Replacements in a minibinder against a Xylariales EthD domain-containing protein

A tryptophan set in a helix was the most distinctive residue of the site on the target, an EthD domain-containing protein from Xylariales. The site also took in further helical surface, a loop and a strand. Every structure and binding effect described here was predicted by computation, and none was measured.

Target sequence: MVAATVSVCYPAGVKFDMDYYIKTHMPLVQKHWAKHGLKSWKVGHYTNPEAPYAVQAWLEWEDLSQWGKATATPEAKEIFDDIANFSDKTPVTLSGTITGGASW

Starting minibinder, 85 residues: GAKVYFDFDKFMEDDSKSGIYALLSLFPTKNGPLFSLSLINPNEGSVYWIWKKKDDVDVDPDDEEELEELAEELLEELQEKLENQ

A model of the two together, with the target as the first chain:
Amino acid sequence: MVAATVSVCYPAGVKFDMDYYIKTHMPLVQKHWAKHGLKSWKVGHYTNPEAPYAVQAWLEWEDLSQWGKATATPEAKEIFDDIANFSDKTPVTLSGTITGGASW
Amino acid sequence: GAKVYFDFDKFMEDDSKSGIYALLSLFPTKNGPLFSLSLINPNEGSVYWIWKKKDDVDVDPDDEEELEELAEELLEELQEKLENQ
Repeated sequence: MVAATVSVCYPAGVKFDMDYYIKTHMPLVQKHWAKHGLKSWKVGHYTNPEAPYAVQAWLEWEDLSQWGKATATPEAKEIFDDIANFSDKTPVTLSGTITGGASW
Repeated sequence: GAKVYFDFDKFMEDDSKSGIYALLSLFPTKNGPLFSLSLINPNEGSVYWIWKKKDDVDVDPDDEEELEELAEELLEELQEKLENQ
């Protein structure tokens, strides 16, 4: 059961190594943060030309407080330091509670 | 407000657990070395970043006092950016 969502959004115009992100960075995130309540991740690439962001990751967590605690672990430094290996711009984070949804 | 820690071990020792953590790092990149300050507020679930090319600052990366001064300068710059959003 997931109650929280975190989005990590990289701005339009970014030079971004998607292969590294999917094959190296996000597995590193999963390795470190699955034990702290991270339940899933997915990544999207926005193709409409006026989008303010080019790449977004969605990370779903059991609980929003678990995201906060995960950022305060020693492995968070490794995750945040890794950003420069795939992106030439800093991301924006959005975090909050999931208030509804459906799938079919 | 909130107390900002620049040392992770000291951040973890604070029993209040209400503090903010700032992480300063230096990375090689293809365009030269890059300083990165990450500002982490675990209680809000907020993470913010600011990057500065090493060539744009006059800081000895082996001098802890100079690094602390850079971190404080970058923190002010980042907070100013956030206030203007």

At the start, the binder's fourth strand presented Gly45, Val47, Trp49 and Trp51 to the site, with Gly45 and Val47 meeting that target tryptophan, Trp67. The second and third strands and nearby loops faced the target's helices. All replacements were made in the binder, and the starting design served as the first lead.

1. Introduced into the current lead, p.Phe8Ile and p.Ser46Lys produced essentially no change in predicted binding. In a binder loop, Ile8 kept the phenylalanine's contact with target Pro74 and added Lys77. On the fourth strand, Ser46 had only grazed target Trp67, and Lys46 found no steady partner. Neither replacement was kept.

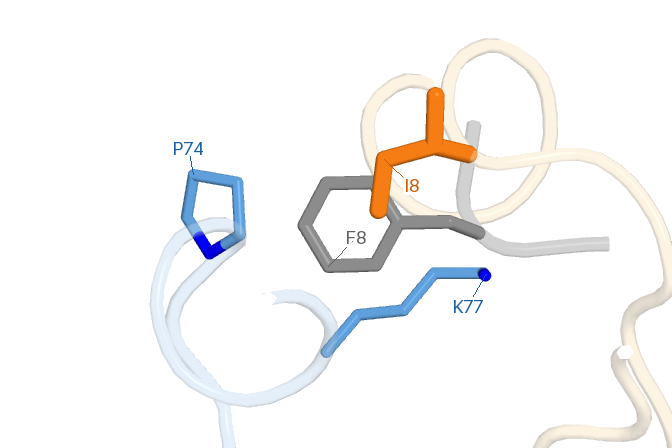
p.Phe8Ile beside target Pro74 and Lys77, with the old binder laid onto the new pose, the old side chain gray, the new one orange and target residues blue. These views use one predicted model apiece and draw its polar contacts as dashes; the discussion ignores those that don't recur across predictions.

2. In our computational screen, p.Phe27Tyr with p.Glu44Gly was predicted to weaken binding greatly. Second-strand Phe27 had rested against target Asp81 and Ala84, while loop residue Glu44 had brushed target Ser95. The variant could not be placed reliably, so contacts could not show whether the added hydroxyl or a more flexible loop was responsible.

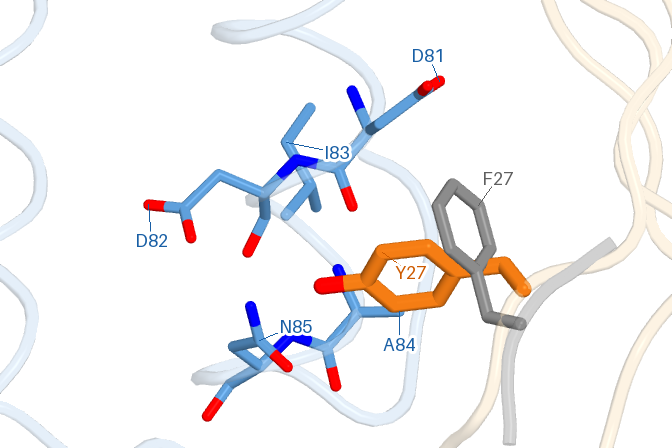
p.Phe27Tyr laid onto the earlier pose, near target Asp81 through Asn85.

3. We computed p.Gly45Tyr with p.Trp51Gln against the current lead; the outcome was strongly negative for binding. The binder's Gly45 backbone had hydrogen-bonded to target Trp67 and Ser95, and its Trp51 had covered target Ile83, Ala84, Asp88, Lys89 and Thr90. No dependable complex emerged. A small, polar glutamine probably could not cover that patch, though the tyrosine may also have contributed.

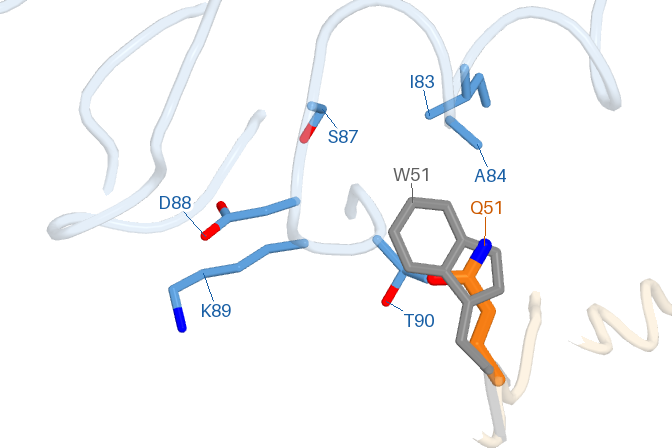
p.Trp51Gln laid onto the earlier pose, near target Ile83, Ala84 and Ser87 through Thr90.

4. What p.Ile40Ala and p.Trp51Phe did, basically, was reduce predicted binding sharply. Third-strand Ile40 had leaned on target Thr71, and binder Trp51 had spanned the junction of a target helix and loop. Both replacements removed nonpolar surface, a plausible reason why the variant's position on the target became uncertain.

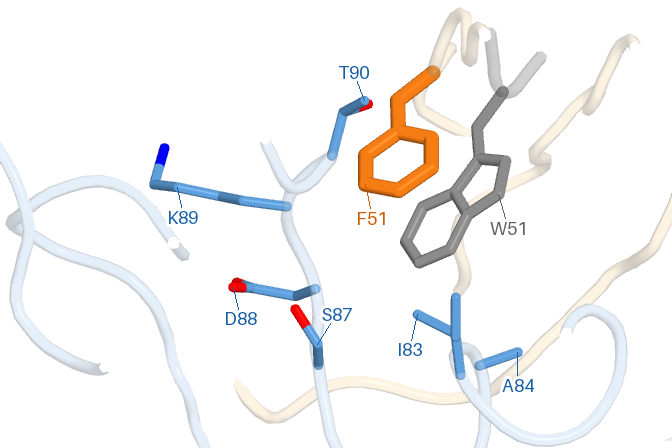
p.Trp51Phe with target Ile83, Ala84 and Ser87 through Thr90.

5. Introduced together, p.Ser38Ala and p.Ile40Lys left predicted binding about the same. On the third strand, Ala38 gave up a faint contact with target Phe80. Binder Lys40 packed against target Gly68 and Thr71, hydrogen-bonding to Thr71 and the Gly68 backbone. These additions may have been offset as binder Phe11 lost target Ala72 and binder Phe27 lost target Ala84. The starting design remained the current lead.

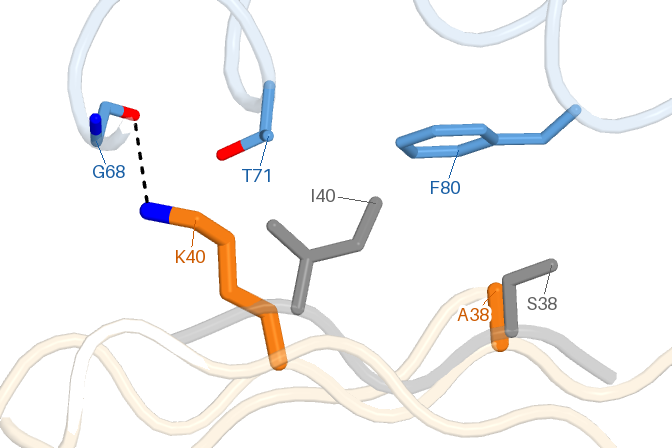
p.Ile40Lys and p.Ser38Ala with target Gly68, Thr71 and Phe80.

6. In our screen, p.Leu23Tyr with p.Phe27Ile was predicted to strengthen binding greatly. On the second strand, Leu23 had touched target Lys77, whereas Tyr23 held no steady contact in this model. Binder Ile27 met target Asp81 and Ala84, as phenylalanine had. The contacts did not explain the gain, although a compact, beta-branched isoleucine may have suited the strand better. This variant became the current lead.

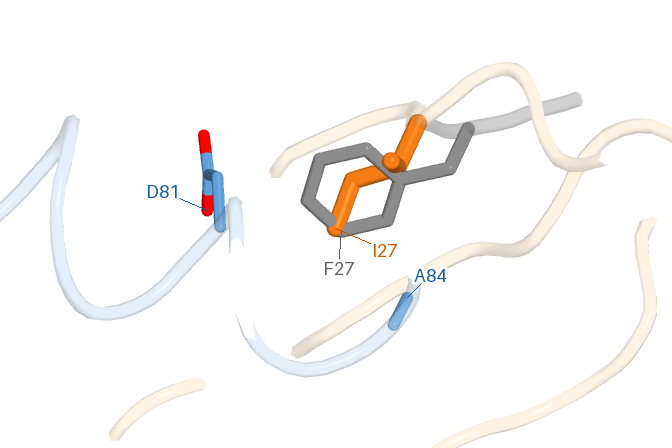
p.Phe27Ile with target Asp81 and Ala84.

7. Computed against the current lead, p.Ser25Gly with p.Trp49Pro was strongly negative for binding. Binder Ser25 had hydrogen-bonded to target Asp81, and binder Trp49 had lain across target Phe80, Ile83, Thr90, Pro91 and Thr93. No trustworthy arrangement was found. Losing the hydroxyl and the indole ring could account for this, and proline, which lacks a backbone amide hydrogen, may have disrupted the fourth strand.

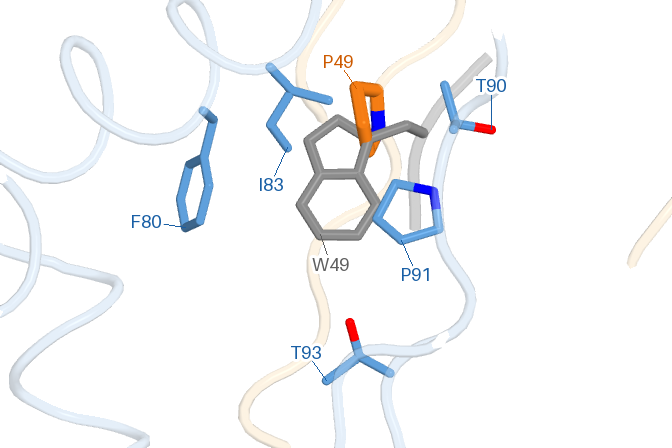
p.Trp49Pro with target Phe80, Ile83, Thr90, Pro91 and Thr93.

8. What p.Phe8Asn and p.Phe11Ala did was boost predicted binding. Binder loop residue Phe8 had contacted target Pro74 and Lys77, and binder Phe11 had contacted target Ala72. Neither smaller residue touched the target steadily, so the gain had no direct explanation in their contacts. Removing two bulky rings perhaps let the binder's sheet settle better. Both replacements were carried into the current lead.

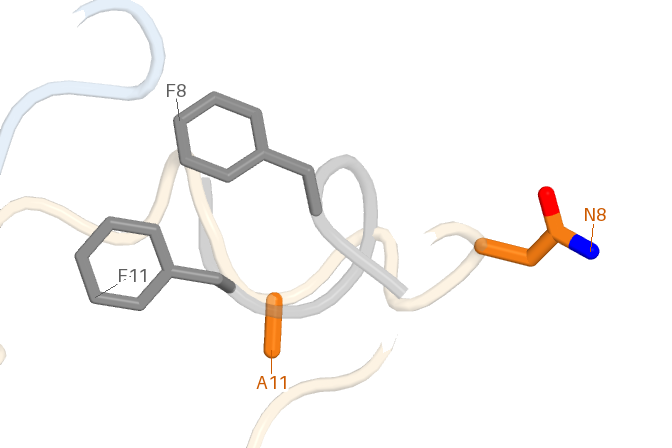
p.Phe8Asn and p.Phe11Ala, with the old binder laid onto the new pose and no target residue near enough to draw.

9. Introduced into the current lead, p.Ile40His and p.Gly45Val produced a large loss in predicted binding. Binder His40 touched target Phe80, as Ile40 by then did. Val45 kept the backbone hydrogen bond to target Ser95 but traded the one to Trp67 for packing. Binder Tyr21, Tyr23 and Ser25 also lost contacts the lead had made with target Thr71, Lys77 and Asp81, respectively, suggesting that the sheet had shifted.

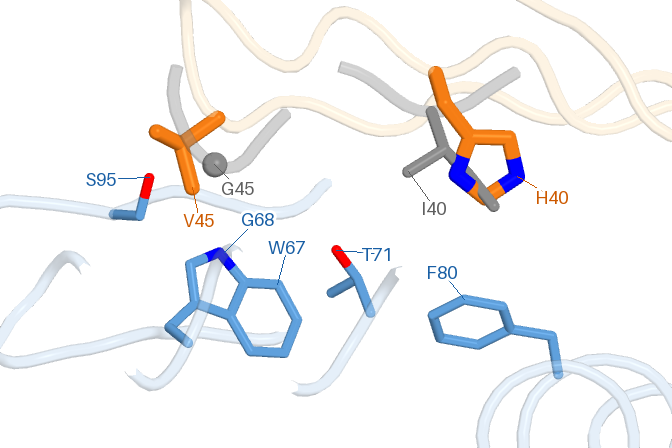
p.Gly45Val and p.Ile40His with target Trp67, Gly68, Thr71, Phe80 and Ser95.

10. The screen predicted that p.Glu13Lys with p.Ile27Phe would weaken binding greatly. Binder loop position 13 had no steady contact before or after, and Phe27 met the same target residues as isoleucine, Asp81 and Ala84. Read with variant 6, this suggested that isoleucine fitted better, although an effect of the charge reversal could not be excluded.

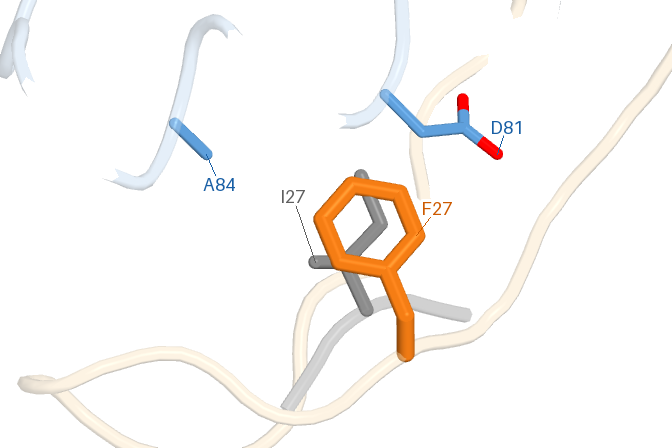
p.Ile27Phe with target Asp81 and Ala84.

11. We computed p.Asp7Ser with p.Trp51Lys against the current lead; the outcome was heavily negative for binding. Binder loop residue Asp7 had only skimmed target Lys77, whereas Trp51 had covered target Ile83, Ala84 and Ser87 through Thr90. The variant had no convincing placement, plausibly because a flexible, charged lysine could not stand in for a broad ring.

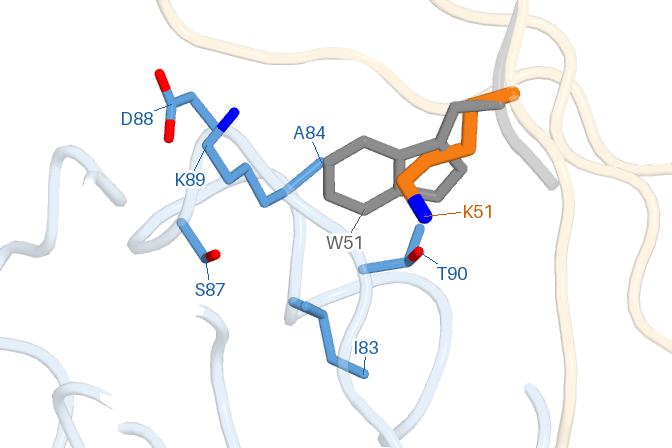
p.Trp51Lys laid onto the earlier pose, near target Ile83, Ala84 and Ser87 through Thr90.

12. In essence, p.Pro42Ile and p.Gly45Ala reduced predicted binding. In a binder loop, Ile42 kept proline's contact with target Ala72 and added Gly68. Binder Ala45 retained both backbone hydrogen bonds and reached target Leu64. However, binder Tyr21 lost its bond to the target Thr71 backbone, and Tyr23 left target Lys77. Extra local packing apparently came at the second strand's expense.

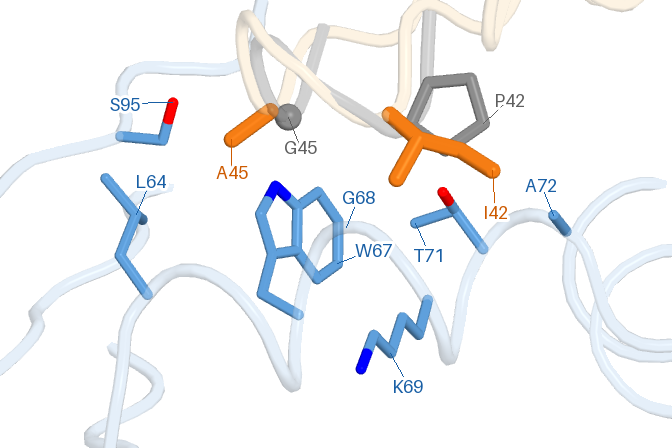
p.Gly45Ala and p.Pro42Ile with target residues including Leu64, Trp67, Gly68, Ala72 and Ser95.

13. Placed in the current lead, p.Ser25Ala and p.Trp51Phe produced a large loss in modelled binding. Lacking a hydroxyl, binder Ala25 could not keep serine's hydrogen bonds to target Lys77 and Asp81. Phe51 held most of tryptophan's contacts but no longer reached target Ser87. Either loss could have mattered, and new packing of binder Thr29 against target Ala84 did not compensate.

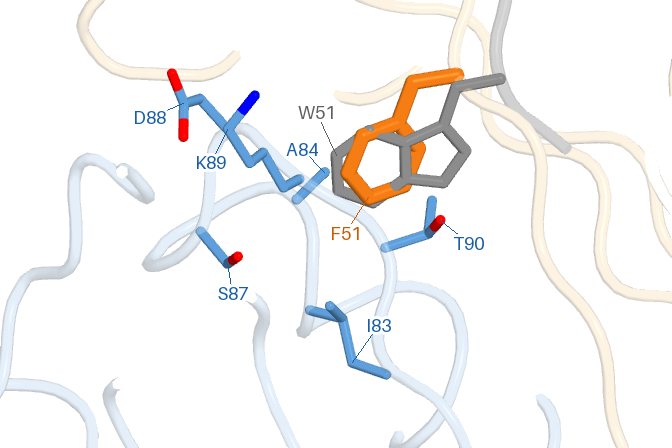
p.Trp51Phe beside target Ile83, Ala84 and Ser87 through Thr90.

14. In our screen, p.Ile27Val with p.Gly45Tyr was predicted to weaken binding. One carbon shorter, binder Val27 kept target Asp81 but lost Ala84. Tyr45 preserved both backbone hydrogen bonds and lay against target Leu64, Trp67 and Gly68. A large side chain could therefore be accommodated there, which pointed to the shortened residue 27 or to strain that the contacts did not reveal.

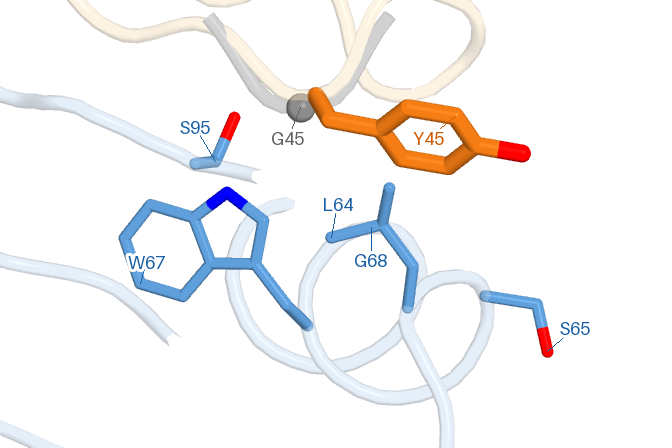
p.Gly45Tyr with target Leu64, Ser65, Trp67, Gly68 and Ser95.

15. Computed against the current lead, p.Ile40Trp with p.Val47Met was strongly negative for binding. Binder Trp40 exchanged target Phe80 for Trp67 and Thr71, hydrogen-bonding to the latter. Met47 kept valine's packing against those three target residues and its backbone bond to target Thr93, which it now packed against too. Binder Pro42 lost target Ala72. Two enlarged side chains on adjacent strands may have crowded the interface.

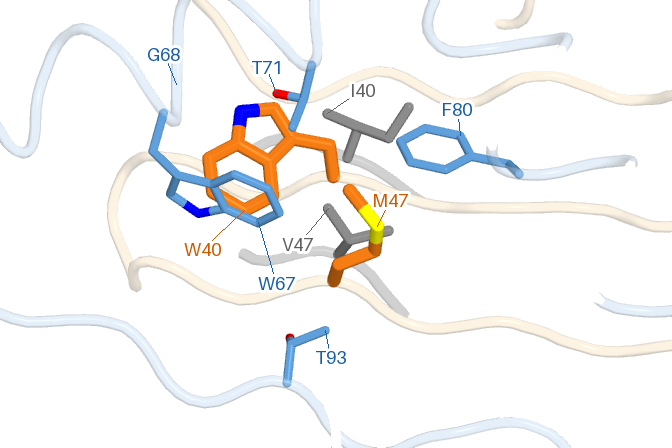
p.Val47Met and p.Ile40Trp with target Trp67, Gly68, Thr71, Phe80 and Thr93.

16. What p.Ile27Lys and p.Trp49Ala did was cut predicted binding severely. Alanine removed the binder ring that had covered target Phe80, Ile83, Thr90, Pro91 and Thr93, probably leaving that patch unfilled. Lys27 put a charge where isoleucine had packed against target Asp81 and Ala84, but without a reliable complex no salt bridge could be assessed.

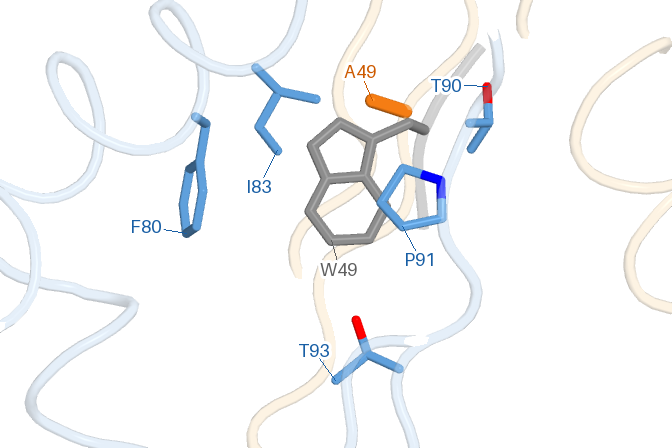
p.Trp49Ala with target Phe80, Ile83, Thr90, Pro91 and Thr93.

The best design overall was variant 8, carrying p.Phe8Asn, p.Phe11Ala, p.Leu23Tyr and p.Phe27Ile. Its predicted binding was far better than the start's, and its interface was modelled with confidence.

Final sequence: GAKVYFDNDKAMEDDSKSGIYAYLSLIPTKNGPLFSLSLINPNEGSVYWIWKKKDDVDVDPDDEEELEELAEELLEELQEKLENQ

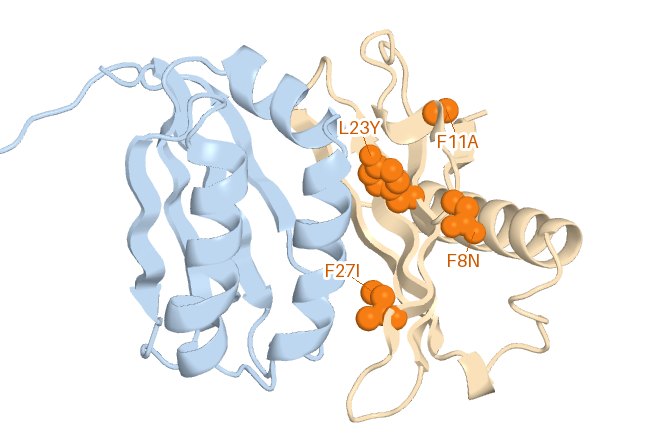
The whole final complex, with the target pale blue, the binder pale orange and side chains that differ from the start as orange spheres.

For this target, the predictions favored a binder strand combining backbone hydrogen bonds with broad nonpolar packing. Binder Gly45 bonded to target Trp67 and Ser95, while compact Val47 bonded to target Thr93 and packed among Trp67, Thr71 and Phe80. Binder Trp49 covered the patch around target Phe80 and Ile83, and binder Trp51 extended that cover onto the adjoining loop.

On the binder's second strand, they favored a small hydrogen-bonding serine at 25, facing target Lys77 and Asp81, and isoleucine at 27, against target Asp81 and Ala84. Binder Tyr21 bonded to the target Thr71 backbone, and binder Tyr23, Ile40 and Pro42 packed against target Lys77, Phe80 and Ala72, respectively. Binder positions 8 and 11 needed no aromatic rings.

The predictions disfavored variants that replaced either interface tryptophan of the binder, removed the Ser25 hydroxyl, put an aromatic ring at 27, gave 45 a side chain or enlarged 40 and 47 together. Because replacements always came in pairs, each single-position preference remained an inference. Added contacts were a poor guide to predicted binding, especially when others were lost across the sheet.